Tuning a Helical Minibinder Against Dephospho-CoA Kinase

The target was a dephospho-CoA kinase from Actinomycetaceae, an enzyme that catalyses the last step of coenzyme A synthesis. The chosen site posed a mixed chemical problem: acidic and basic side chains sat close together on one side, and a greasy, partly aromatic patch lay on the other. A binder had to match each charge with its opposite while covering the patch with nonpolar surface. Everything below, structures and outcomes alike, was computed; nothing was measured in an assay.

Target sequence: MGLTGGIGAGKSAVTNVWREMGATIADGDVIAREIAGPGTEGLAHIIQRFGSEVAPDGVLNRASLASIVFHDEKALADLNEITHPLIRACALEILEAAPRDGLAVYDAAVLIEANMTHMVDAVAVVVADEQDRVARLTGMRGMDEQDARRRIANQMSDAQRREHASIIIENEGSLADLDFVARELYQMLTAGREA

Starting binder sequence: MLFRSLSESDGEDWERAFDLWSSNLDSKVARFEKAKNDEERDDVRSEALSELIDQMEEILADSEFFEELKEAARQYVYAVFGL

Co-folded model of the target and the binder:
């Protein structure tokens, strides 16, 4: 199962609960960084496609790579064709080691936006009202209100995320309510599984 | 594909928006790489995207392809700040 959600929606609170309940969580951002790290197959393929100047000391230079992909519409597709299979293989290795009676989660903030939903059997989306997201960003993260609203507006909308969702996790404003919903969903998703 | 549909002035404006945005890209990349959790990574990614869109609004707002260019910007930012 993949888990996603917009900035300030509460995805990390759901993963904290599921981790506490014994879920195996594959972190999409960590995996993406690791498959393209120094000495990896991913970095070797990136260098082969884009040239050694994207990794002058054997370490990927994201700014150099961005300059190439930003000006070449095929370059982004080629980058994704190199990285997506490697990310998927790494995620499956982590998730296949999960206990059979536990939940296995691919956690990715940009699961939908990066066109990676084909890598998971189901998509769970954490959604929250815009005002609640703004309140979390301003109150808990110290963000300016206009900045918070602009970041939300520039991302994919929750309405768009719902269109990709097999499961919708409604964050209705209280941590206690989200905790309860996450625990109930964990139990429903793991029901009848054998250890 | 999208860039083949752009007028010459829109293509020049797109490149200008990217150039302005990329002037401090190294510092955002460093912050992203040093982030310790999902929330810090989301902060950098969303900041980088909003700054690019702000440059585009100043330069490309009159383009008939503005919404398609915003979607392209999302895809590029998310690919770069996802590795």
């Amino acid at each position: 199962m993949g888990l996603t959600g917009g900035i300030g929606a509460g995805k990390s609170a759901v993963t904290n609960v599921w981790r506490e309940m014994g879920a195996t969580i594959a972190d999409g951002d960590v995996i993406a960084r690791e498959i393209a790290g120094p000495g990896t197959e991913g970095l070797a393929h990136i260098i082969q496609r884009f040239g050694s100047e994207v990794a002058p000391d054997g370490v990927l230079n994201r700014a150099s790579l961005a300059s190439i992909v930003f000006h070449d519409e095929k370059a982004l597709a080629d980058l994704n064709e190199i990285t997506h299979p490697l990310i998927r293989a790494c995620a499956l290795e982590i998730l296949e080691a999960a206990p059979r009676d536990g939940l296995a989660v691919y956690d990715a903030a940009v699961l939908i936006e990066a066109n990676m939903t084909h890598m998971v059997d189901a998509v769970a989306v954490v959604v929250a009202d815009e005002q609640d997201r703004v309140a979390r960003l301003t109150g808990m993260r110290g963000m300016d209100e206009q900045d918070a609203r602009r970041r939300i507006a520039n991302q994919m909308s929750d309405a768009q995320r719902r269109e990709h969702a097999s499961i919708i996790i409604e964050n209705e404003g209280s941590l206690a309510d989200l905790d309860f919903v996450a625990r109930e969903l964990y139990q429903m998703l793991t029901a009848g599984r054998e250890a | 594909m999208l860039f083949r549909s752009l007028s010459e002035s829109d293509g020049e404006d797109w490149e200008r928006a990217f150039d302005l945005w990329s002037s401090n890209l190294d510092s955002k990349v460093a912050r992203f790489e040093k982030a310790k959790n999902d929330e810090e990574r989301d902060d950098v990614r969303s900041e980088a995207l909003s700054e690019l869109i702000d440059q585009m609004e100043e330069i490309l707002a009159d383009s008939e392809f503005f919404e398609e260019l915003k979607e392209a910007a999302r895809q590029y930012v998310y690919a770069v700040f996802g590795l």

On the target, the acids Asp27, Asp29 and Asp107 lay near the bases Lys11, Arg141, Arg150 and Arg151. The greasy patch included Ala63, Ala66 and Phe70. The binder's helix 2 faced mostly the charges, while helices 1 and 3 covered much of the patch. Each variant below was built on the current lead, meaning the best design so far.

Variant 1. The change was glutamate in place of Leu25, on the binder's helix 1, where the leucine packed against the target's Ala63. Grafting this glutamate onto the current lead was predicted to loosen its grip on the target, so the lead stayed as it was. Glu25 still lay against Ala63. The likely problem was its charge, which gained no partner beside a small nonpolar residue.

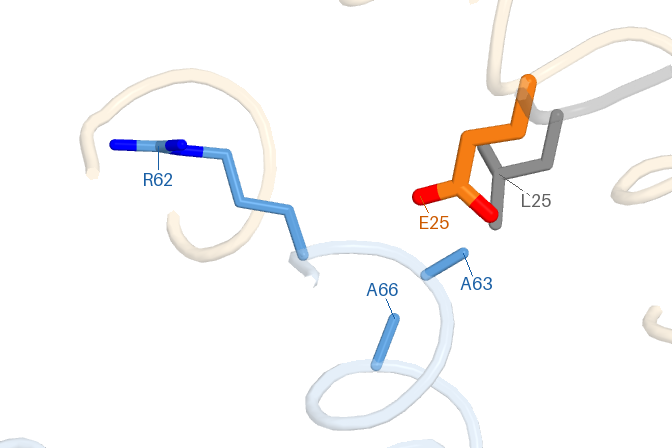
Glutamate in place of the binder's Leu25 (new side chain orange, old one gray), near the target's Arg62, Ala63 and Ala66 (blue). In every panel, a dashed line is a polar contact in that particular model; some don't hold up in repeat predictions, and the text doesn't count them.

Variant 2. Two changes came together: tyrosine in place of Phe18 on helix 1, and valine in place of Ile53 on helix 2. Phe18 had packed on the target's Ser67 and Phe70, and Ile53 on its Asn154. Entry — tyrosine at 18 with valine at 53, binder against the target: no predicted change from the current lead, which was kept. Tyr18 hydrogen-bonded to the backbone of Ser67 and packed on Phe70 and His71; Val53 still met Asn154. Both swaps probably kept enough nonpolar surface to stand in for the originals.

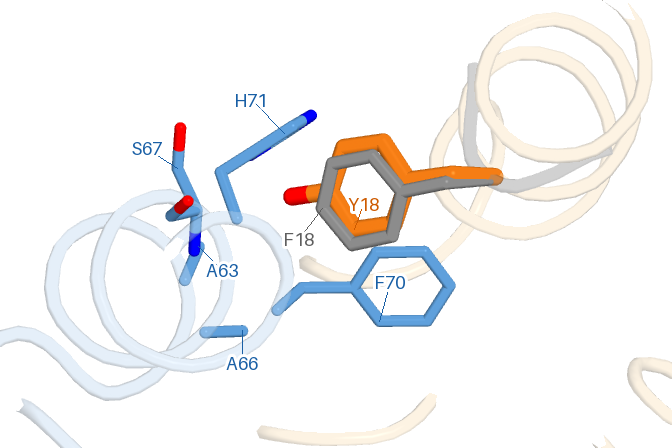
Tyrosine in place of the binder's Phe18, with the target's Ala63, Ala66, Ser67, Phe70 and His71.

Variant 3. Tyrosine replaced both Asp42, on helix 2, and Gly82, in the C-terminal loop. Both old residues made only slight contact with the target. Under this pair of changes, predicted affinity for the target went down, and the lead was retained. Yet Tyr82 gained plenty, including hydrogen bonds to Tyr106 and to the backbone of Gly28, and Tyr42 packed on Gly6, Ile7 and Ala109. Meanwhile the binder's Arg41 lost its salt bridge with the target's Asp27, which may have outweighed those gains. The two tyrosines were not separated.

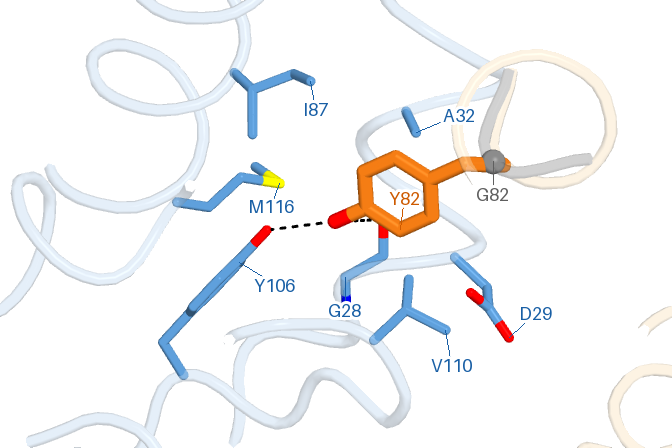
Tyrosine in place of the binder's Gly82, with the target's Gly28, Asp29, Ala32, Ile87, Tyr106, Val110 and Met116.

Variant 4. Position 25 on helix 1 was revisited, with alanine in place of the Leu25 that packed on the target's Ala63. Grafting alanine onto the current lead was predicted to leave its grip on the target unchanged; the lead stood. Ala25 made only a faint contact with Ala63. Leucine's bulk therefore seemed to matter little here, which fits the idea that charge was what hurt in the glutamate variant.

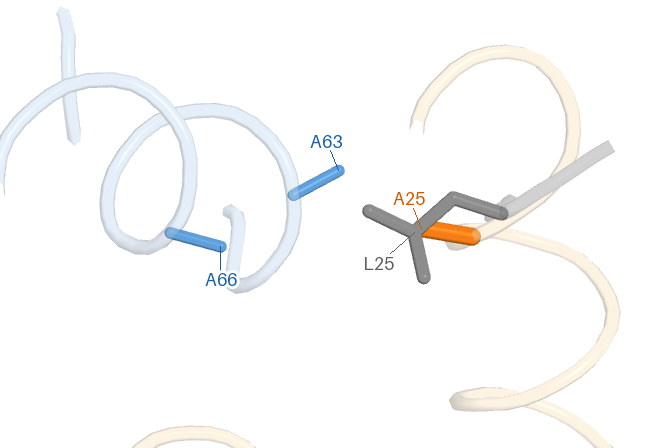
Alanine in place of the binder's Leu25, with the target's Ala63 and Ala66.

Variant 5. Three changes were combined: tyrosine in place of Val29 and arginine in place of Glu33, both on helix 1, and phenylalanine in place of Arg74 on helix 3. Val29 had packed on the target's Arg62, Glu33 had formed a salt bridge with that same arginine, and Arg74 had hydrogen-bonded to the backbone of Asn154. Entry — these three changes, binder against the target: no predicted change from the current lead, which was not replaced. Tyr29 still packed on Arg62, the new arginine found no firm partner, and Phe74 packed on Glu113 and Met156. Lost polar contacts and new packing may have cancelled out.

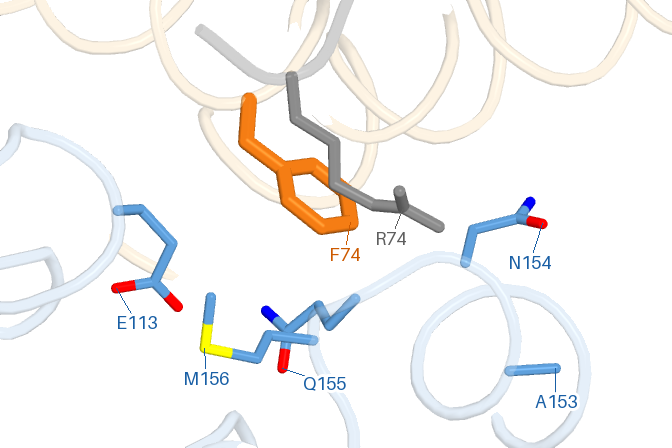
Phenylalanine in place of the binder's Arg74, with the target's Glu113, Ala153, Asn154, Gln155 and Met156.

Variant 6. Three helix 2 acids were changed: threonine in place of Asp38, alanine in place of Asp42 and proline in place of Asp43. Asp38 had paired with the target's Lys11, though other acids lay nearby; Asp43 had paired with Arg141 and made a backbone hydrogen bond to Arg151; Asp42 had touched the target lightly. Under this triple change, predicted affinity for the target went down steeply, and the lead was unaltered. The model could not place the variant reliably, so its new contacts are unknown. Losing two acids that faced basic residues is a plausible cause, but proline also tends to disrupt helices, and the changes were not tested apart.

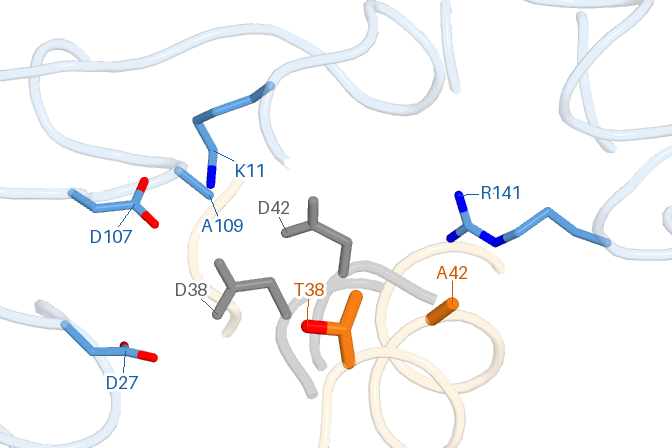
Threonine in place of Asp38 and alanine in place of Asp42, laid onto the earlier binder's pose, with the target's Lys11, Asp27, Asp107, Ala109 and Arg141.

Variant 7. A single change put serine in place of Arg41, on helix 2. This arginine had formed salt bridges with the target's Asp27 and Asp29, despite having the target's Arg33 close by. Grafting serine onto the current lead was predicted to loosen its grip on the target severely, and the lead held its place. Again no trustworthy placement emerged. Serine is short and uncharged, so it probably left the two aspartates without their partner.

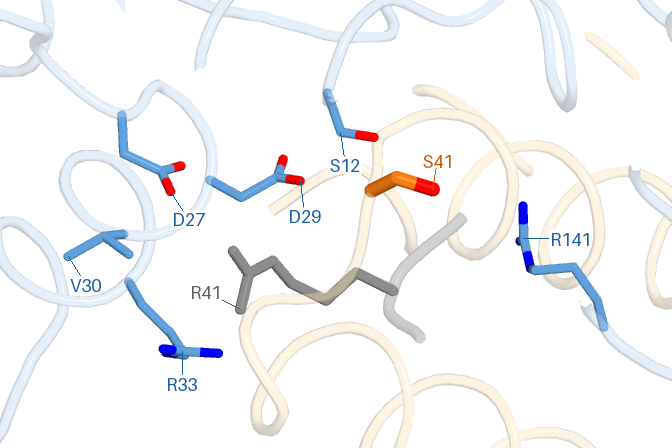
Serine in place of the binder's Arg41, laid onto the earlier binder's pose, with the target's Ser12, Asp27, Asp29, Val30, Arg33 and Arg141.

Variant 8. Aspartate went in place of Glu39 on helix 2, and isoleucine in place of Val80 on helix 3. Glu39 had hydrogen-bonded to the target's Ser12 and packed on Arg141; Val80 had packed on Ala66. Entry — aspartate at 39 with isoleucine at 80, binder against the target: a predicted improvement on the current lead, and both changes were carried forward. Asp39 kept the earlier contacts and added a salt bridge with Arg141, while Ile80 reached Leu65 as well as Ala66. Better charge pairing, fuller packing or both may explain the gain.

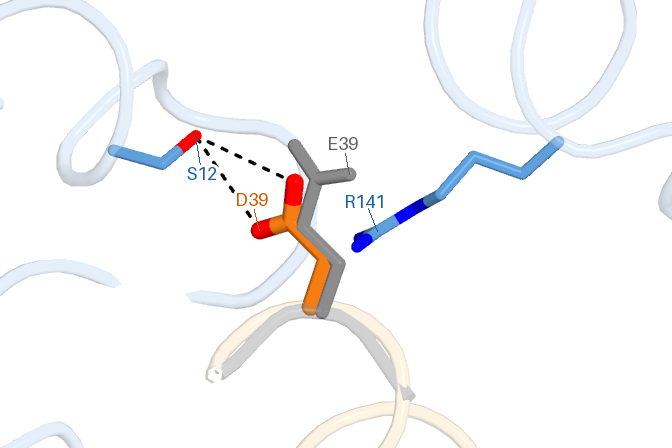
Aspartate in place of the binder's Glu39, with the target's Ser12 and Arg141.

Variant 9. Threonine took the place of Ser46, on helix 2, which hydrogen-bonded to the target's Arg151 and packed against it. Under this change, predicted affinity for the target held steady, and the lead was kept. Thr46 preserved the hydrogen bond and also packed on Ile7 and Gln155. The extra methyl group apparently added too little to register.

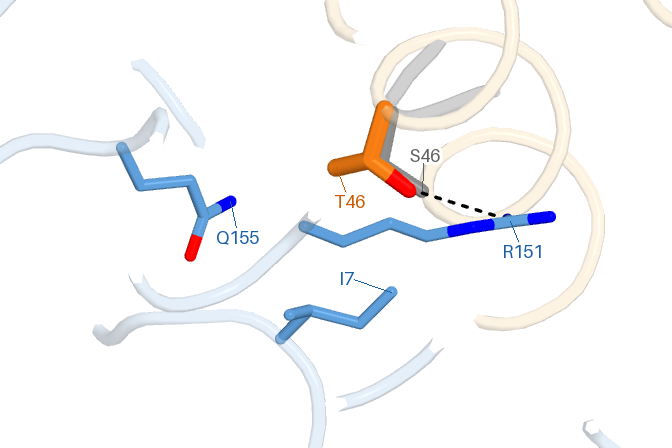
Threonine in place of the binder's Ser46, with the target's Ile7, Arg151 and Gln155.

Variant 10. Leucine went in place of Phe3, in the N-terminal loop, where the phenylalanine packed on the target's Glu73. Grafting leucine onto the current lead was predicted to leave its grip on the target unchanged, so nothing was carried forward. Leu3 still packed on Glu73, though the binder's Glu15 lost a hydrogen bond to His71. An aromatic ring did not seem essential at this position.

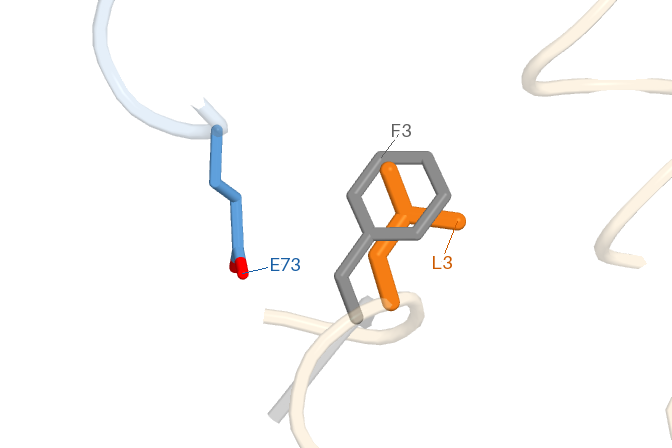
Leucine in place of the binder's Phe3, with the target's Glu73.

Variant 11. Aspartate replaced Phe3, and alanine replaced Leu83 at the C-terminal end. Phe3 had packed on the target's Glu73; Leu83 had packed on Leu60, Leu79 and Thr83, with a backbone hydrogen bond to Arg62. Entry — aspartate at 3 with alanine at 83, binder against the target: no predicted change from the current lead, which remained in place. Asp3 had no lasting contact and Ala83 only slight ones. The contacts lost do not explain this steadiness; perhaps the chain ends contributed little.

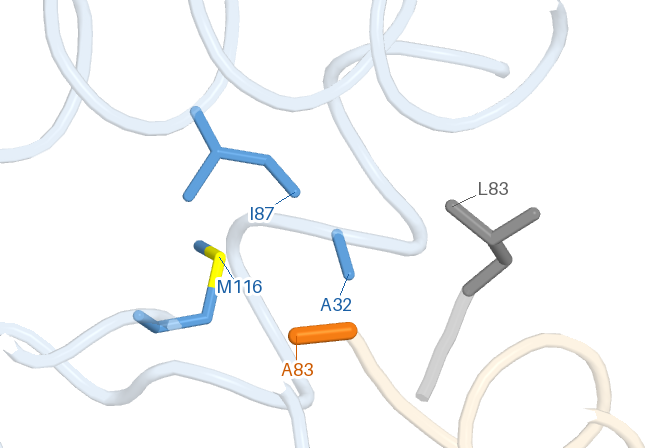
Alanine in place of the binder's Leu83, with the old binder laid onto the new pose and the target's Ala32, Ile87 and Met116.

Variant 12. Histidine went in place of Met1, at the start of the chain, and asparagine in place of Asp42 on helix 2. Met1 had made a backbone hydrogen bond to the target's Glu73, and Asp42 had packed on Ile7. Under these two changes, predicted affinity for the target held steady, and the lead did not change. His1 only grazed Glu73, while Asn42 packed on Ala109. Asp42 had no salt bridge to lose, which may be why an uncharged side chain served as well.

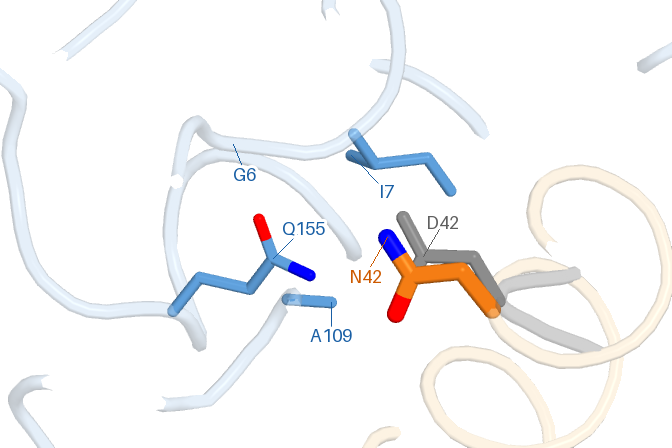
Asparagine in place of the binder's Asp42, with the target's Gly6, Ile7, Ala109 and Gln155.

Variant 13. Phenylalanine took the place of Ala72, on helix 3, an alanine with no lasting contact to the target. Grafting phenylalanine onto the current lead was predicted to improve its grip on the target, and the change was carried forward. Phe72 packed on Phe70, Asp72, Glu73 and Leu76. The large aromatic side chain probably covered nonpolar surface that alanine was too small to reach.

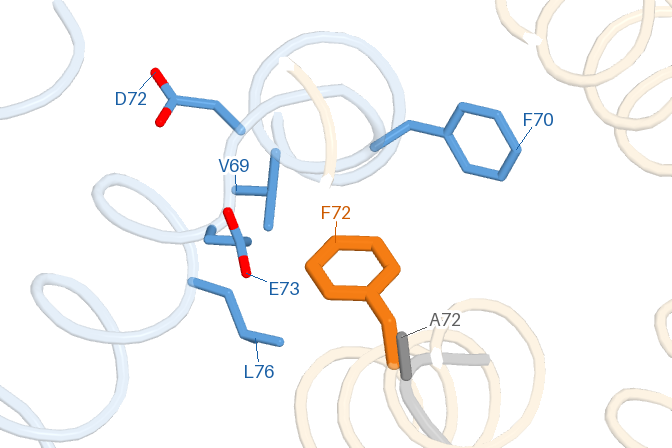
Phenylalanine in place of the binder's Ala72, with the target's Val69, Phe70, Asp72, Glu73 and Leu76.

Variant 14. Tyrosine was tried again in place of Phe18, this time with serine in place of Gly82. Phe18 packed on the target's Ser67 and Phe70, and Gly82 lay only lightly against Asp29, Ala32 and Arg33. Entry — tyrosine at 18 with serine at 82, binder against the target: no predicted change from the current lead, which stayed. Tyr18 added His71 to its packing, and Ser82 touched the same residues as glycine. The aromatic ring was kept, which may be what position 18 needs most.

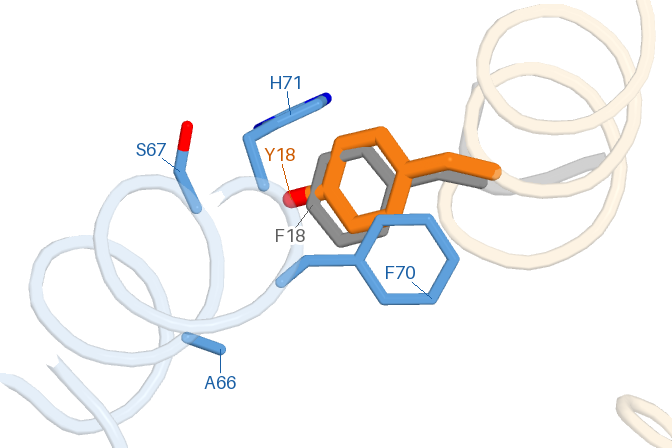
Tyrosine in place of the binder's Phe18, with the target's Ala66, Ser67, Phe70 and His71.

Variant 15. Valine replaced Glu47 on helix 2, while isoleucine replaced Gln75 and lysine replaced Tyr76 on helix 3. Glu47 had a salt bridge with the target's Arg151, Gln75 hydrogen-bonded to the backbone of Glu113, and Tyr76 hydrogen-bonded to the backbone of Ala66 while packing on Ala66, Val69 and Phe70. Under this triple change, predicted affinity for the target went down sharply, and the lead was left alone. Val47 and Ile75 made only weak contacts. Lys76 gained a salt bridge with Glu73, yet no longer packed on Ala66 or Val69. The loss of several polar and aromatic contacts at once is a likely cause, but no one change can be blamed.

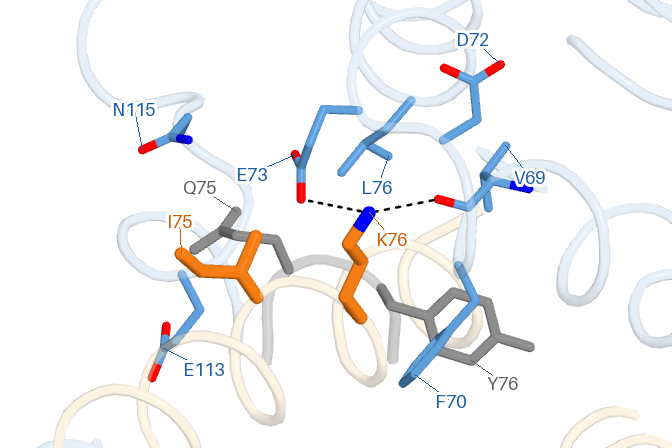
Lysine in place of Tyr76 and isoleucine in place of Gln75, with the target's Val69, Phe70, Asp72, Glu73, Leu76, Glu113 and Asn115.

Variant 16. Three changes were joined: aspartate in place of Arg4 in the N-terminal loop, leucine in place of Val29 on helix 1, and serine in place of Gly82. Arg4 had no lasting contact, Val29 packed on the target's Arg62, and Gly82 touched the target lightly. Grafting all three onto the current lead was predicted to improve its grip on the target, and all were carried forward. Leu29 packed on Ala63 as well as Arg62, while Asp4 and Ser82 brought no notable new contact. Leucine's larger nonpolar surface may have helped, though the trio was never separated.

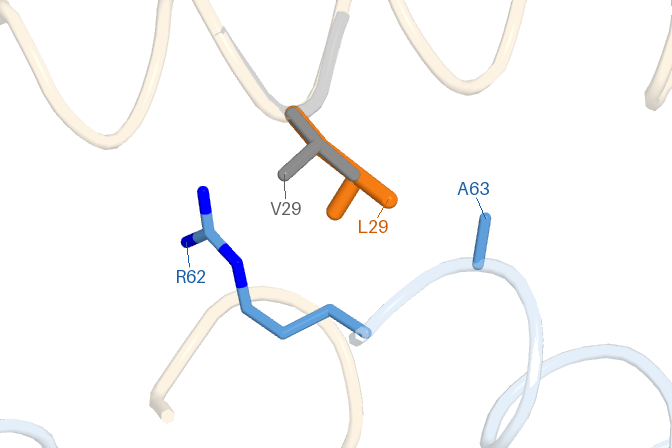
Leucine in place of the binder's Val29, with the target's Arg62 and Ala63.

This last variant was the overall best, and it was predicted to bind far better than the starting design. It carried aspartate at 4, leucine at 29, aspartate at 39, phenylalanine at 72, isoleucine at 80 and serine at 82.

Final binder sequence: MLFDSLSESDGEDWERAFDLWSSNLDSKLARFEKAKNDDERDDVRSEALSELIDQMEEILADSEFFEELKEFARQYVYAIFSL

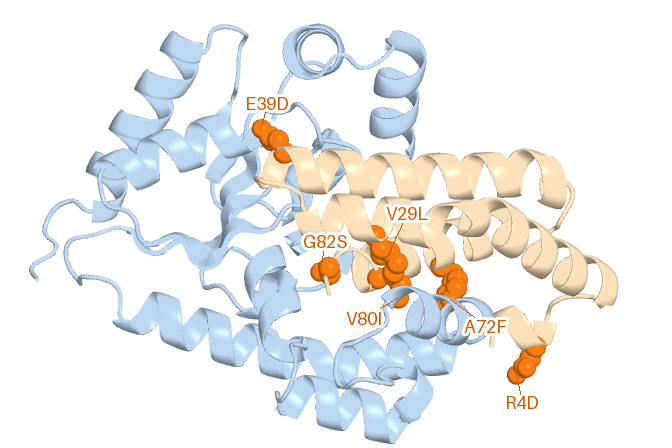
The whole final complex, with the target pale blue, the binder pale orange and the side chains that differ from the start shown as orange spheres.

What does this target want from a binder? The predictions favor a charge-matched helix 2. Arg41, facing the target's Asp27 and Asp29, has the clearest support, since serine alone was severely damaging there. Acids at 38 and 43 suit Lys11 and Arg141, although their loss was tested only alongside other changes. Aspartate at 39 also suits Arg141, but it arrived together with isoleucine at 80.

Around the greasy patch, a large aromatic at 72 is favored on its own evidence. Position 18 accepted phenylalanine or tyrosine. Leucine at 29 and isoleucine at 80 fit well, with credit shared among their companions. Glu47, Gln75 and Tyr76 are best kept together until they are tested singly.

The predictions advise against a charge at 25, where alanine was tolerated, and against removing charged partners from helix 2. They also urge caution with tyrosine at 42 and 82 together, whereas asparagine at 42 and serine at 82 appeared in variants that held steady or better. Positions 3 and 83 look forgiving. New contacts alone did not guarantee a better prediction.